Mutating a minibinder against a Lawsonella dienelactone hydrolase domain protein

The target is a dienelactone hydrolase domain-containing protein from Lawsonella.

Target sequence: MATKLKKLVSDLSYIGPKRVMRGDLSDAHLEGVVFAPTGRTSVPTVIVIPDWLTPVGAYHELARHLASWGMACVVPKLKNNGLNDAADMTEQVAALVQTLRGVQLGNGTAQLDGDKVALLGHGLGGAVVAETAAKGVPLKAVVAAYPTEASPSPLEYTVRATVPALVITPEFPPLLSVDVSEDFAHSWGASVVMRKVPGCTRMGMTGNSLLERFGLSETNDKKPLRAQTALMTGYLWYQLTGEKDFKGFAALDSDIAGTEVVLTEQQENDDAAPKRSKRPFARLVR

Starting binder sequence: SSDQEEAKEMVKEFAEELEEAKKKGPSRSEVFEMAREFLEKLKEKFKDNPSLQAHVKLGRSEVVIVLIDEDDPEFGLKIIVKIFEKN

Folding the sequences together gives this model.
């Protein structure tokens, strides 16, 4: 018999039933896109923080997907210094969170709940997630999808985080970046679940039409992409709403099709007799 | 354009600086600082032409430099420098 979680994962792999409106951020004096479910109040919000040199348009499908499942999704075009430096982006994200707390969309058609905000950081955006969370910006949760090294390192901030996180770790060493996902999860200061999605890569999550011009992009097959999307959608919905049917997305022992749990060193110690079963590499990462 | 060609030359000179630094086995922090200084110089030089942008990514064993012009999608330059990192 299929579990409720198995059916839910399958459903979340595809576009949801809610009508979606599209807008922009010009009223907030920013470039970017907003997708929101229509006809609802108390709408939770996900802010997507792009990876290095990744156009806002690459996140369109993900943003529409999240909105079709009931979460407004904001993808800002952030200014940066052209390097792995996350600090300027963090300041912009913190300001955006404050701006969105005071704004209603669509003349009441989609009314945001300023207390229900999450971040989804992709690659370099994962470093922004860590710094933003460490600075006490009011968030319900974060997703760090394939977090990469930056300067300053996100690892300087993860220990101070107080909100739950989902970390997506790559299957293989990534191209064009230094993966920090395991260290990110090991050092995260609050509850964390780390999962791997076989067949997905950091750059393949969205593609990158700009980097494709230079031969620097990767693509993923649709089935692994759908599993990754279901994982993130279910996790974000659970953390933003508390809906109990979704709790499996935040659990260490849930079977989520197309994904694999990767335990942190602390979680391995908590699940086993003390002082056993440590992975040699995980022991070194702290 | 003249700015585009000047920017290409600056990027090529930076890549040469990285190749020289490579001989000494620089740390990631040292390479990051070189990249930051380069990007600051380029931004100041072309502050009146903000569509012209350089971007630098430090990978595991390489530095990737991409030069674009947001107003000219046919313009671009990519350079990859293989370089050792020390942790």
């Amino acid at each position: 018999m299929a579990t409720k979680l198995k059916k839910l994962v399958s459903d979340l792999s595809y576009i949801g039933p809610k009508r979606v409106m599209r807008g922009d951020l010009s009223d907030a004096h920013l470039e970017g896109v907003v997708f929101a479910p229509t006809g609802r109040t108390s709408v939770p919000t996900v802010i997507v923080i792009p990876d290095w040199l990744t156009p806002v348009g690459a996140y369109h499908e993900l943003a529409r997907h999240l909105a079709s499942w009931g979460m407004a999704c904001v993808v800002p075009k952030l200014k940066n210094n052209g390097l792995n430096d996350a600090a300027d982006m963090t300041e912009q994200v913190a300001a955006l969170v404050q701006t969105l707390r005071g704004v209603q969309l669509g003349n009441g058609t989609a009314q945001l709940d300023g207390d229900k905000v999450a971040l989804l950081g992709h690659g370099l955006g994962g470093a922004v997630v860590a710094e933003t969370a460490a600075k006490g910006v009011p968030l319900k949760a974060v997703v760090a999808a394939y977090p990469t090294e930056a300067s300053p390192s996100p690892l300087e901030y993860t220990v101070r985080a107080t909100v739950p996180a989902l970390v997506i770790t790559p299957e293989f060493p990534p191209l064009l970046s230094v993966d920090v996902s395991e260290d990110f999860a090991h050092s995260w200061g609050a509850s964390v679940v780390m999962r791997k999605v076989p067949g997905c890569t950091r750059m393949g999550m969205t593609g990158n039409s700009l980097l494709e011009r230079f031969g620097l992009s990767e693509t993923n097959d649709k089935k692994p992409l759908r599993a990754q999307t279901a994982l993130m959608t279910g996790y974000l919905w659970y953390q933003l709403t508390g809906e109990k049917d979704f709790k499996g997305f935040a659990a260490l022992d849930s079977d989520i099709a197309g994904t694999e749990v990767v335990l942190t060193e602390q979680q391995e110690n908590d699940d086993a007799a003390p002082k056993r079963s440590k992975r040699p590499f995980a022991r070194l990462v702290r | 354009s003249s700015d585009q060609e000047e920017a290409k030359e600056m990027v090529k000179e930076f890549a040469e600086e990285l190749e020289e630094a490579k001989k000494k086995g620089p740390s990631r922090s040292e390479v990051f600082e070189m990249a930051r200084e380069f990007l600051e110089k380029l931004k100041e030089k072309f502050k009146d032409n903000p569509s012209l942008q350089a971007h630098v990514k430090l990978g595991r064993s390489e530095v990737v430099i991409v030069l674009i012009d947001e107003d000219d999608p046919e313009f671009g330059l990519k350079i990859i420098v293989k370089i050792f990192e020390k942790n």

Every structure and outcome here is a computed prediction of the interface, not a laboratory measurement.

As far as binding the target goes, the combination K12E, F32L and F75K is predicted to be strongly detrimental relative to the starting binder, which remains the baseline. The binder's helical Phe32 lies against the target's Leu83, Asn84 and Ser151, whereas the smaller leucine keeps only Leu83. The binder's loop position 75 also loses its backbone hydrogen bond to the target's Arg213. Either loss could matter; position 12 makes no lasting contact.

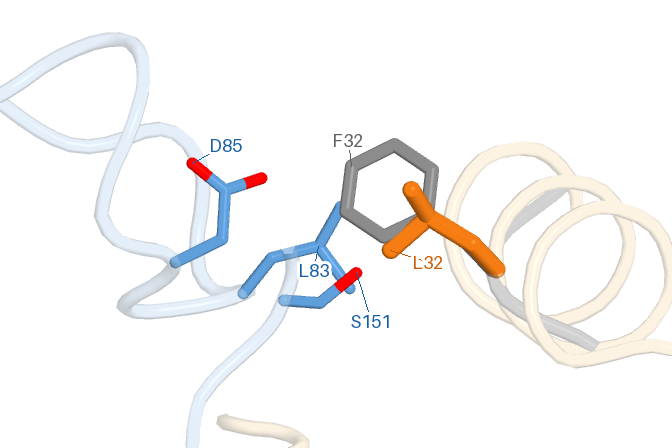
F32L near the target's Leu83, Asp85 and Ser151, with the old binder overlaid on the new pose, the old side chain gray, the new one orange and target residues blue. Here and below, any dashes link polar atoms that lie close in one sampled model; some don't hold up in repeat predictions, and the text doesn't count them.

In the presence of R28Y, F32L, E70L and I80M, predicted binding appears diminished. The binder's Leu32 again misses the target's Asn84, and Tyr28 only grazes the surface. Uncharged Leu70 cannot keep the salt bridge that the binder's Glu70 makes with the target's Lys77.

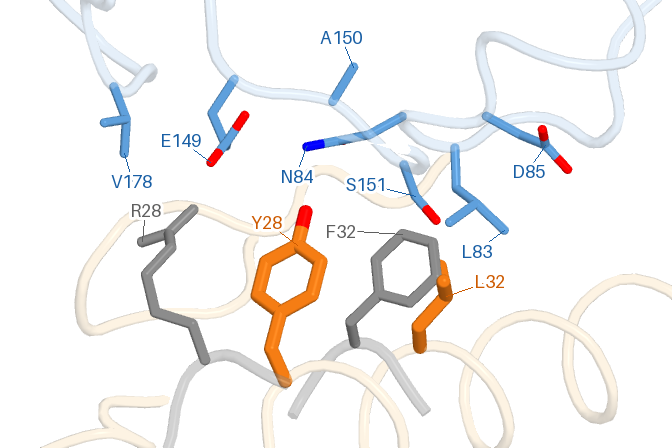
F32L and R28Y near the target's Leu83, Asn84, Glu149 and Ser151.

When introduced into this binder, F32L, R36E, L67Q and K78R are predicted to impair binding severely. No reliable arrangement of the complex emerges, so there are no new contacts to read. In the baseline, binder residues 32 and 36 both rest on the target's Leu83, while Lys78 hydrogen-bonds to the backbone of the target's Phe214. The mutant may disturb both patches.

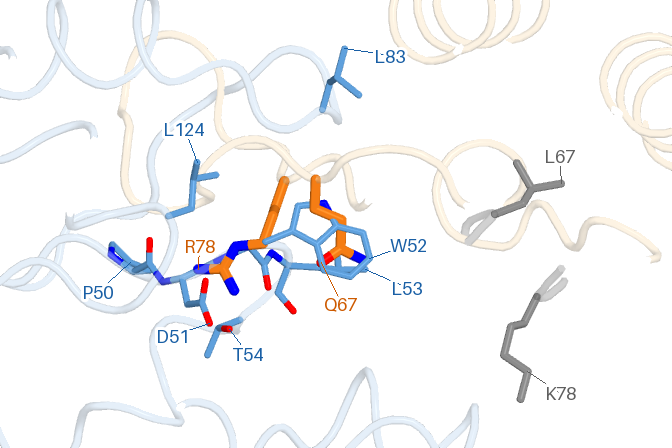
K78R and L67Q overlaid on the earlier pose, near the target's Trp52, Leu53 and Leu83.

The mutant carrying E16K, F32W, K78A and K82D is predicted to bind more tightly than the baseline, and replaces it. The binder's Trp32 gives up the target's Asn84 but still covers Leu83 and Ser151, and gains a hydrogen bond to Ser151. Tryptophan offers both a broad ring and an NH donor, which may explain the gain. On the binder's third strand, Ala78 keeps contact with the target's Phe214 without lysine's hydrogen bond. Binder positions 16 and 82 stay clear of the target.

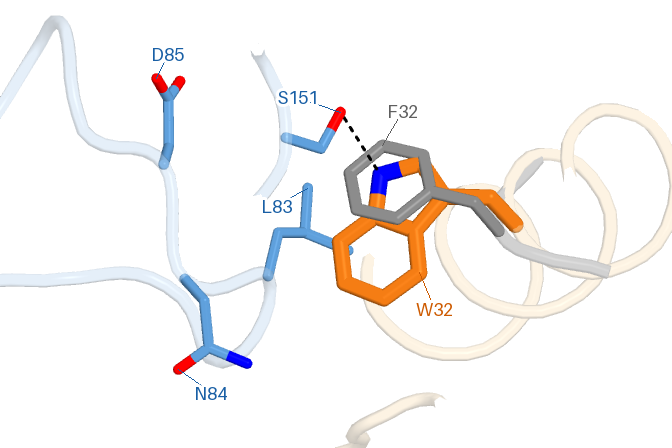
F32W beside the target's Leu83, Asn84, Asp85 and Ser151.

For binding, E9K, H55Y and R60P together are predicted to be about neutral, so they are not kept. On the binder's first strand, Tyr55 meets the same target residues as histidine: Trp52, Leu53 and Gly82. The binder's loop residue Pro60 sits closer to the target's Ser177 and Val178 than arginine does, but Lys57 stops nestling against that serine.

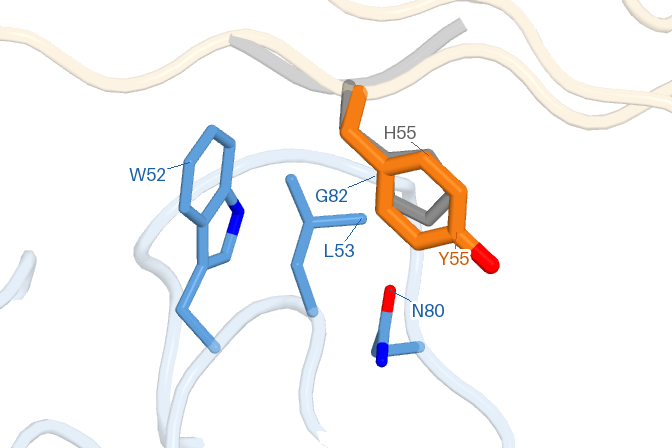
H55Y beside the target's Trp52, Leu53, Asn80 and Gly82.

With A35V, L39H, H55R and V56K, predicted binding appears greatly diminished, and no credible docked structure results. All four binder positions normally face the target's Gly82 or Leu83, and Val56 makes a backbone-to-backbone hydrogen bond with Gly82. Bringing polar and charged groups into this largely nonpolar patch is a plausible cause.

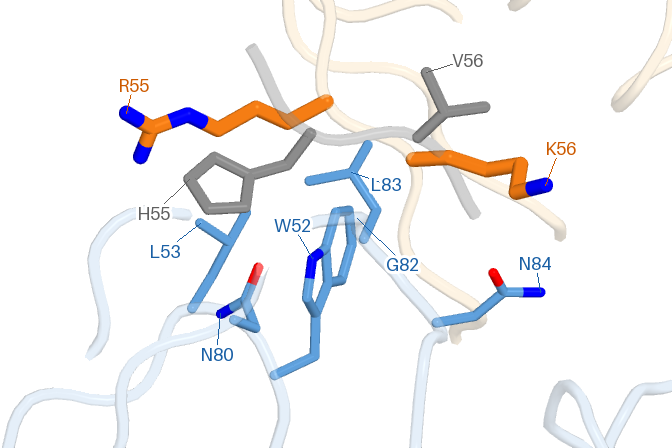
H55R and V56K near the target's Trp52, Leu53, Gly82 and Leu83.

Introducing L58M, E70V and A78S is predicted to impair binding. The binder's Met58 reaches the target's Ser151, and Ser78 still touches the target's Phe214. Binder position 70 exchanges its salt bridge to the target's Lys77 for a backbone hydrogen bond to Arg213. Elsewhere, the binder's Arg60 pairs with the target's Glu149, while its Glu62 leaves the target's Leu176. These mixed changes point to no single cause.

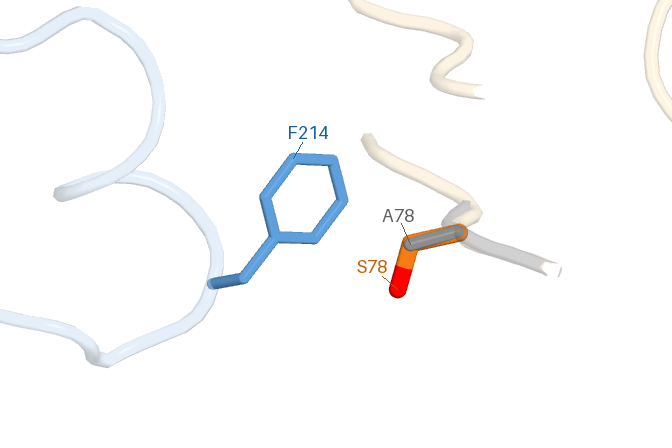
A78S beside the target's Phe214, with the old binder overlaid on the new pose.

The L39E, E62I, V64L and L77I mutant is expected to bind far less tightly than the baseline. On the binder's second strand, Ile62 keeps the target's Leu176, while Leu64 trades it for Leu211 and Leu216. The binder's Glu39 hydrogen-bonds to the backbone of the target's Leu83, but binder residues 39, 55 and 56 all lose their hold on the target's Gly82, including the backbone pairing. A carboxylate in place of leucine may unsettle this patch.

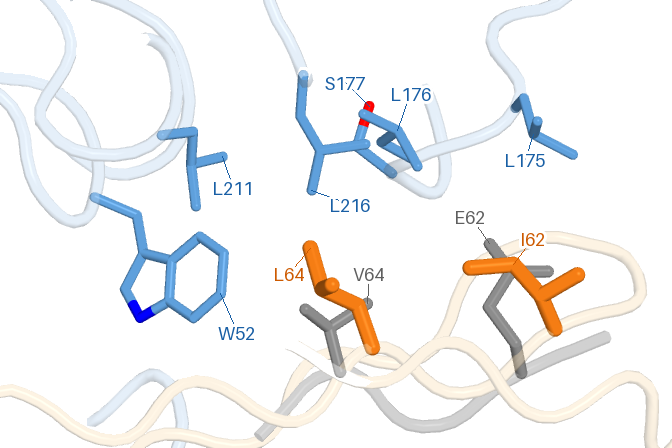
V64L and E62I near the target's Trp52, Leu176, Leu211 and Leu216.

As far as binding goes, A35W, H55M, F75E and A78L are predicted to be highly detrimental. The binder shifts on the target. Its bulky Trp35 hydrogen-bonds to the backbone of the target's Gly82, while its Met55 and Val56 lose their contacts with that glycine, which suggests crowding where alanine fits. The binder's Glu75 also loses the bond to the target's Arg213, though Leu78 still meets the target's Phe214.

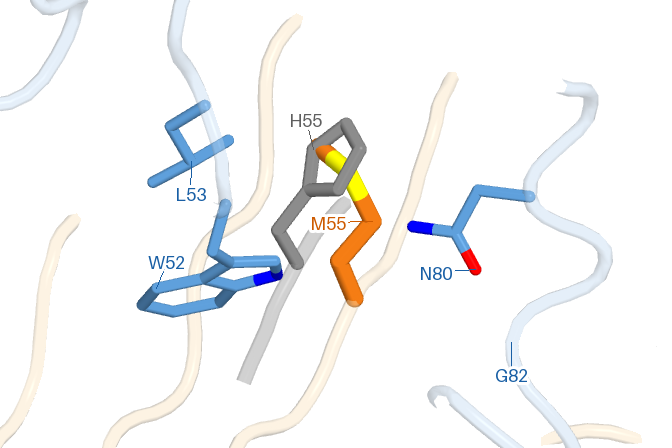
H55M beside the target's Trp52, Leu53, Asn80 and Gly82.

In the presence of W32F, V64F and F75D, modelled binding appears diminished. The binder's Phe32 still covers the target's Leu83 and Ser151, but its ring has no donor for the serine. The binder's Phe64 reaches the same target residues as valine, Trp52 and Leu176, while binder positions 73 and 75 both lose their backbone bonds to the target's Arg213. The result fits a preference for tryptophan at 32 without isolating it.

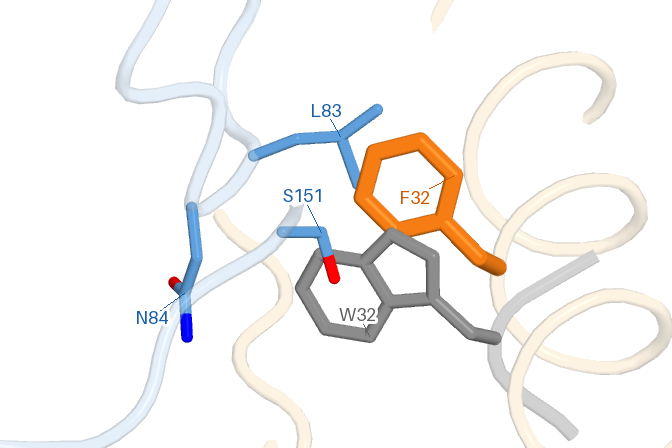
W32F beside the target's Leu83, Asn84 and Ser151.

When introduced together, H55Y, E62M, V64I and G76D are predicted to impair binding. The binder's Tyr55 and Met62 preserve existing contacts, but Ile64 no longer touches the target's Trp52. The binder's Asp76 gains a salt bridge to the target's Arg213, while neighbouring Phe75 loses its backbone bond to that arginine. An added charge pair does not guarantee a better interface.

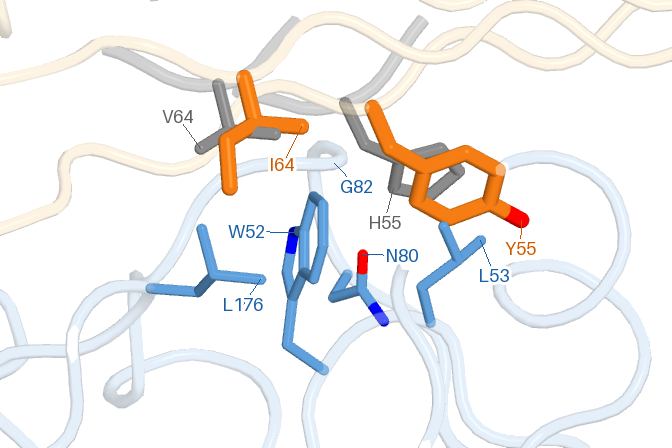
H55Y and V64I near the target's Trp52, Leu53, Gly82 and Leu176.

The A35D, E62D and P73V mutant is predicted to bind much less tightly than the baseline and cannot be placed reliably on the target. The binder's Asp35 would put a charge beside the target's Leu83, Asp62 has less reach than glutamate toward the target's Leu176, and replacing Pro73 could loosen a binder loop. These explanations remain conjectures.

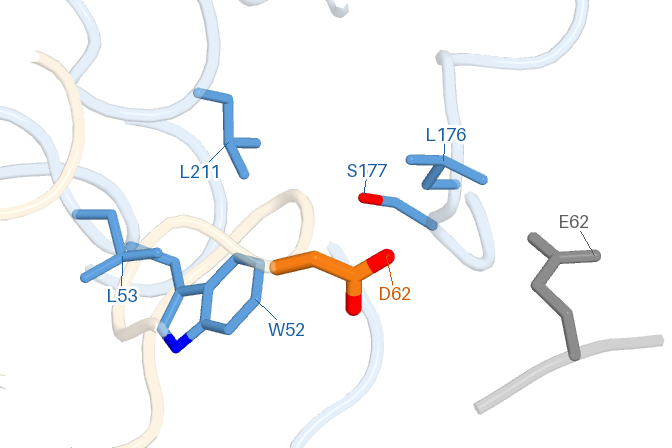
E62D overlaid on the earlier pose, near the target's Trp52, Leu176 and Ser177.

For binding, E13D, L39I, Q53R and H55Y are predicted to be beneficial, and all four enter the baseline. Where the binder's Gln53 makes no lasting contact, the longer Arg53 hydrogen-bonds to both the side chain and the backbone of the target's Asn80. This is the likeliest contributor, since the binder's Tyr55 only preserves contacts, Ile39 keeps the target's Leu83 but loses Gly82, and Asp13 stays out of the interface. The binder's Lys57 also gains a bond to the backbone of the target's Leu176. The binder's Glu70 salt bridge and Phe75 backbone bond both disappear, so neither seems essential.

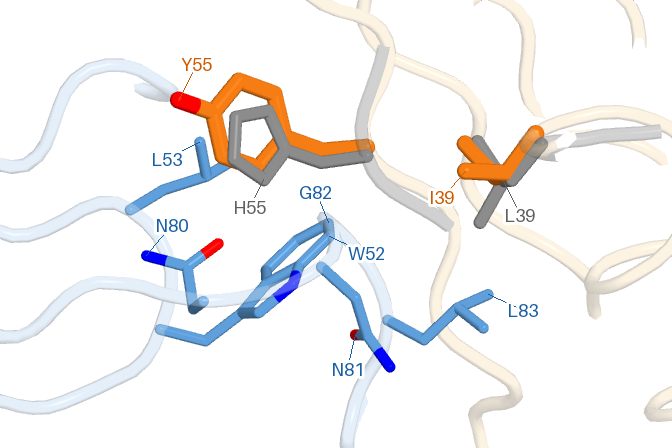
H55Y and L39I near the target's Trp52, Leu53, Gly82 and Leu83.

With E62R, L67Q and P73A, predicted binding appears sharply diminished, leaving no dependable model of the complex. E62R reverses a charge beside the target's Leu176. The binder's Leu67 and Pro73 only brush the target, so replacing them may instead disturb the binder's own shape.

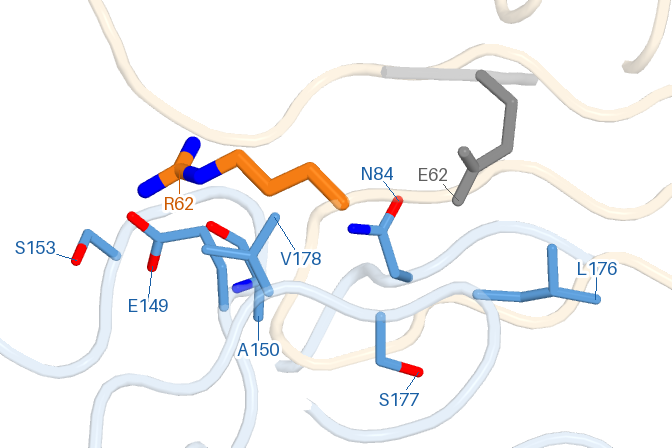
E62R overlaid on the earlier pose, near the target's Glu149, Leu176, Ser177 and Val178.

Introducing A54L, R60Q and F75K is predicted to impair binding severely. All three binder positions touch the target only lightly beforehand, and Lys75 loses even that. The clearest loss is next door to Leu54, where the binder's Arg53 no longer bonds to the target's Asn80. That supports a role for Arg53, though it may not explain so large a drop.

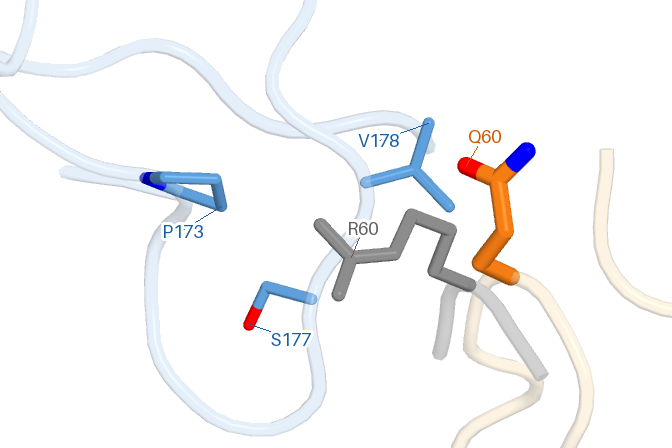
R60Q near the target's Pro173, Ser177 and Val178.

The I39M, R60P and I68L mutant is predicted to bind more tightly than the baseline and takes its place. The binder's flexible Met39 regains the target's Gly82 while keeping Leu83. The binder's Pro60 settles against the target's Leu176, Ser177 and Val178, and Leu68 turns glancing contact into firm packing with the target's Leu210 and Phe214. Closer nonpolar fit at these patches probably helps. R60P also appears in the earlier neutral mutant, so it cannot take the credit alone.

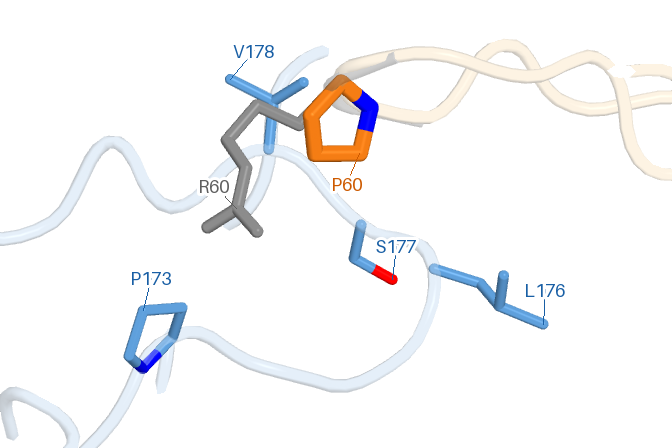
R60P beside the target's Pro173, Leu176, Ser177 and Val178.

As far as binding goes, G59N, V64M and G76Y are predicted to be strongly detrimental. The binder's Asn59 and Tyr76 lean on the target's Val178 and Phe214 respectively, and Met64 keeps valine's partners. However, the binder's Pro60 withdraws from the target's Leu176 and Ser177, and its Arg36 leaves the target's Leu83. Glycine permits backbone angles that other residues resist, so replacing both may distort the binder's loops.

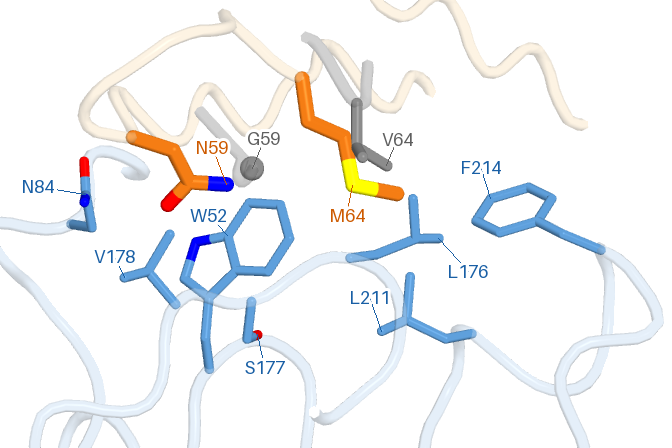
V64M and G59N near the target's Trp52, Leu176, Val178 and Phe214.

The best design is therefore the baseline established by I39M, R60P and I68L. It has a confidently modelled interface and is predicted to bind far better than the start, from which it differs by E13D, E16K, F32W, L39M, Q53R, H55Y, R60P, I68L, K78A and K82D.

Final binder sequence: SSDQEEAKEMVKDFAKELEEAKKKGPSRSEVWEMAREFMEKLKEKFKDNPSLRAYVKLGPSEVVIVLLDEDDPEFGLAIIVDIFEKN

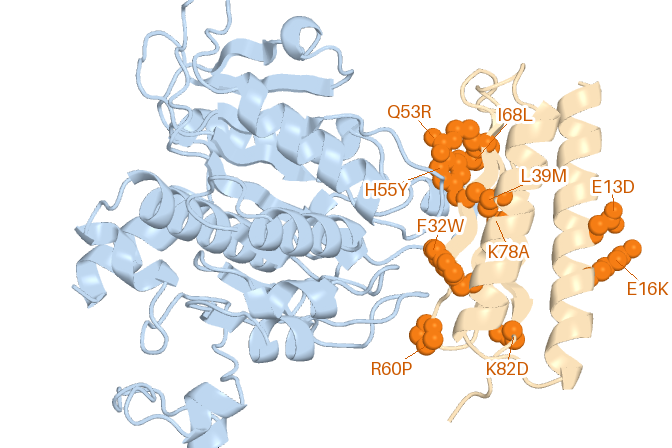
The final complex, with the target pale blue, the binder pale orange and side chains that differ from the start as orange spheres.

The predictions favor a binder that covers the target's Gly82 and Leu83 with tryptophan at 32 and a nonpolar residue such as methionine at 39, while preserving Val56's backbone pairing with Gly82. Trp32's bond to the target's Ser151 is absent from the final model, so its broad surface may matter more. Beside this patch, they favor arginine at 53 to hydrogen-bond with the target's Asn80, and a ring at 55 against the target's Trp52 and Leu53.

The target's loop from Leu176 to Val178 is served by the binder's Lys57, which supplies hydrogen bonds, and by Pro60, Glu62 and Val64, which supply packing. Around the target's Leu210 and Phe214, the predictions favor modest nonpolar side chains: the binder's Val66, Leu68 and Ala78.

They disfavor mutants that enlarge the binder's Ala35 or Val64, put polar residues at 39 or 67, charge position 75, or replace Glu62, Pro73 or the loop glycines 59 and 76. Because mutations always arrive in groups, these are trends rather than isolated effects.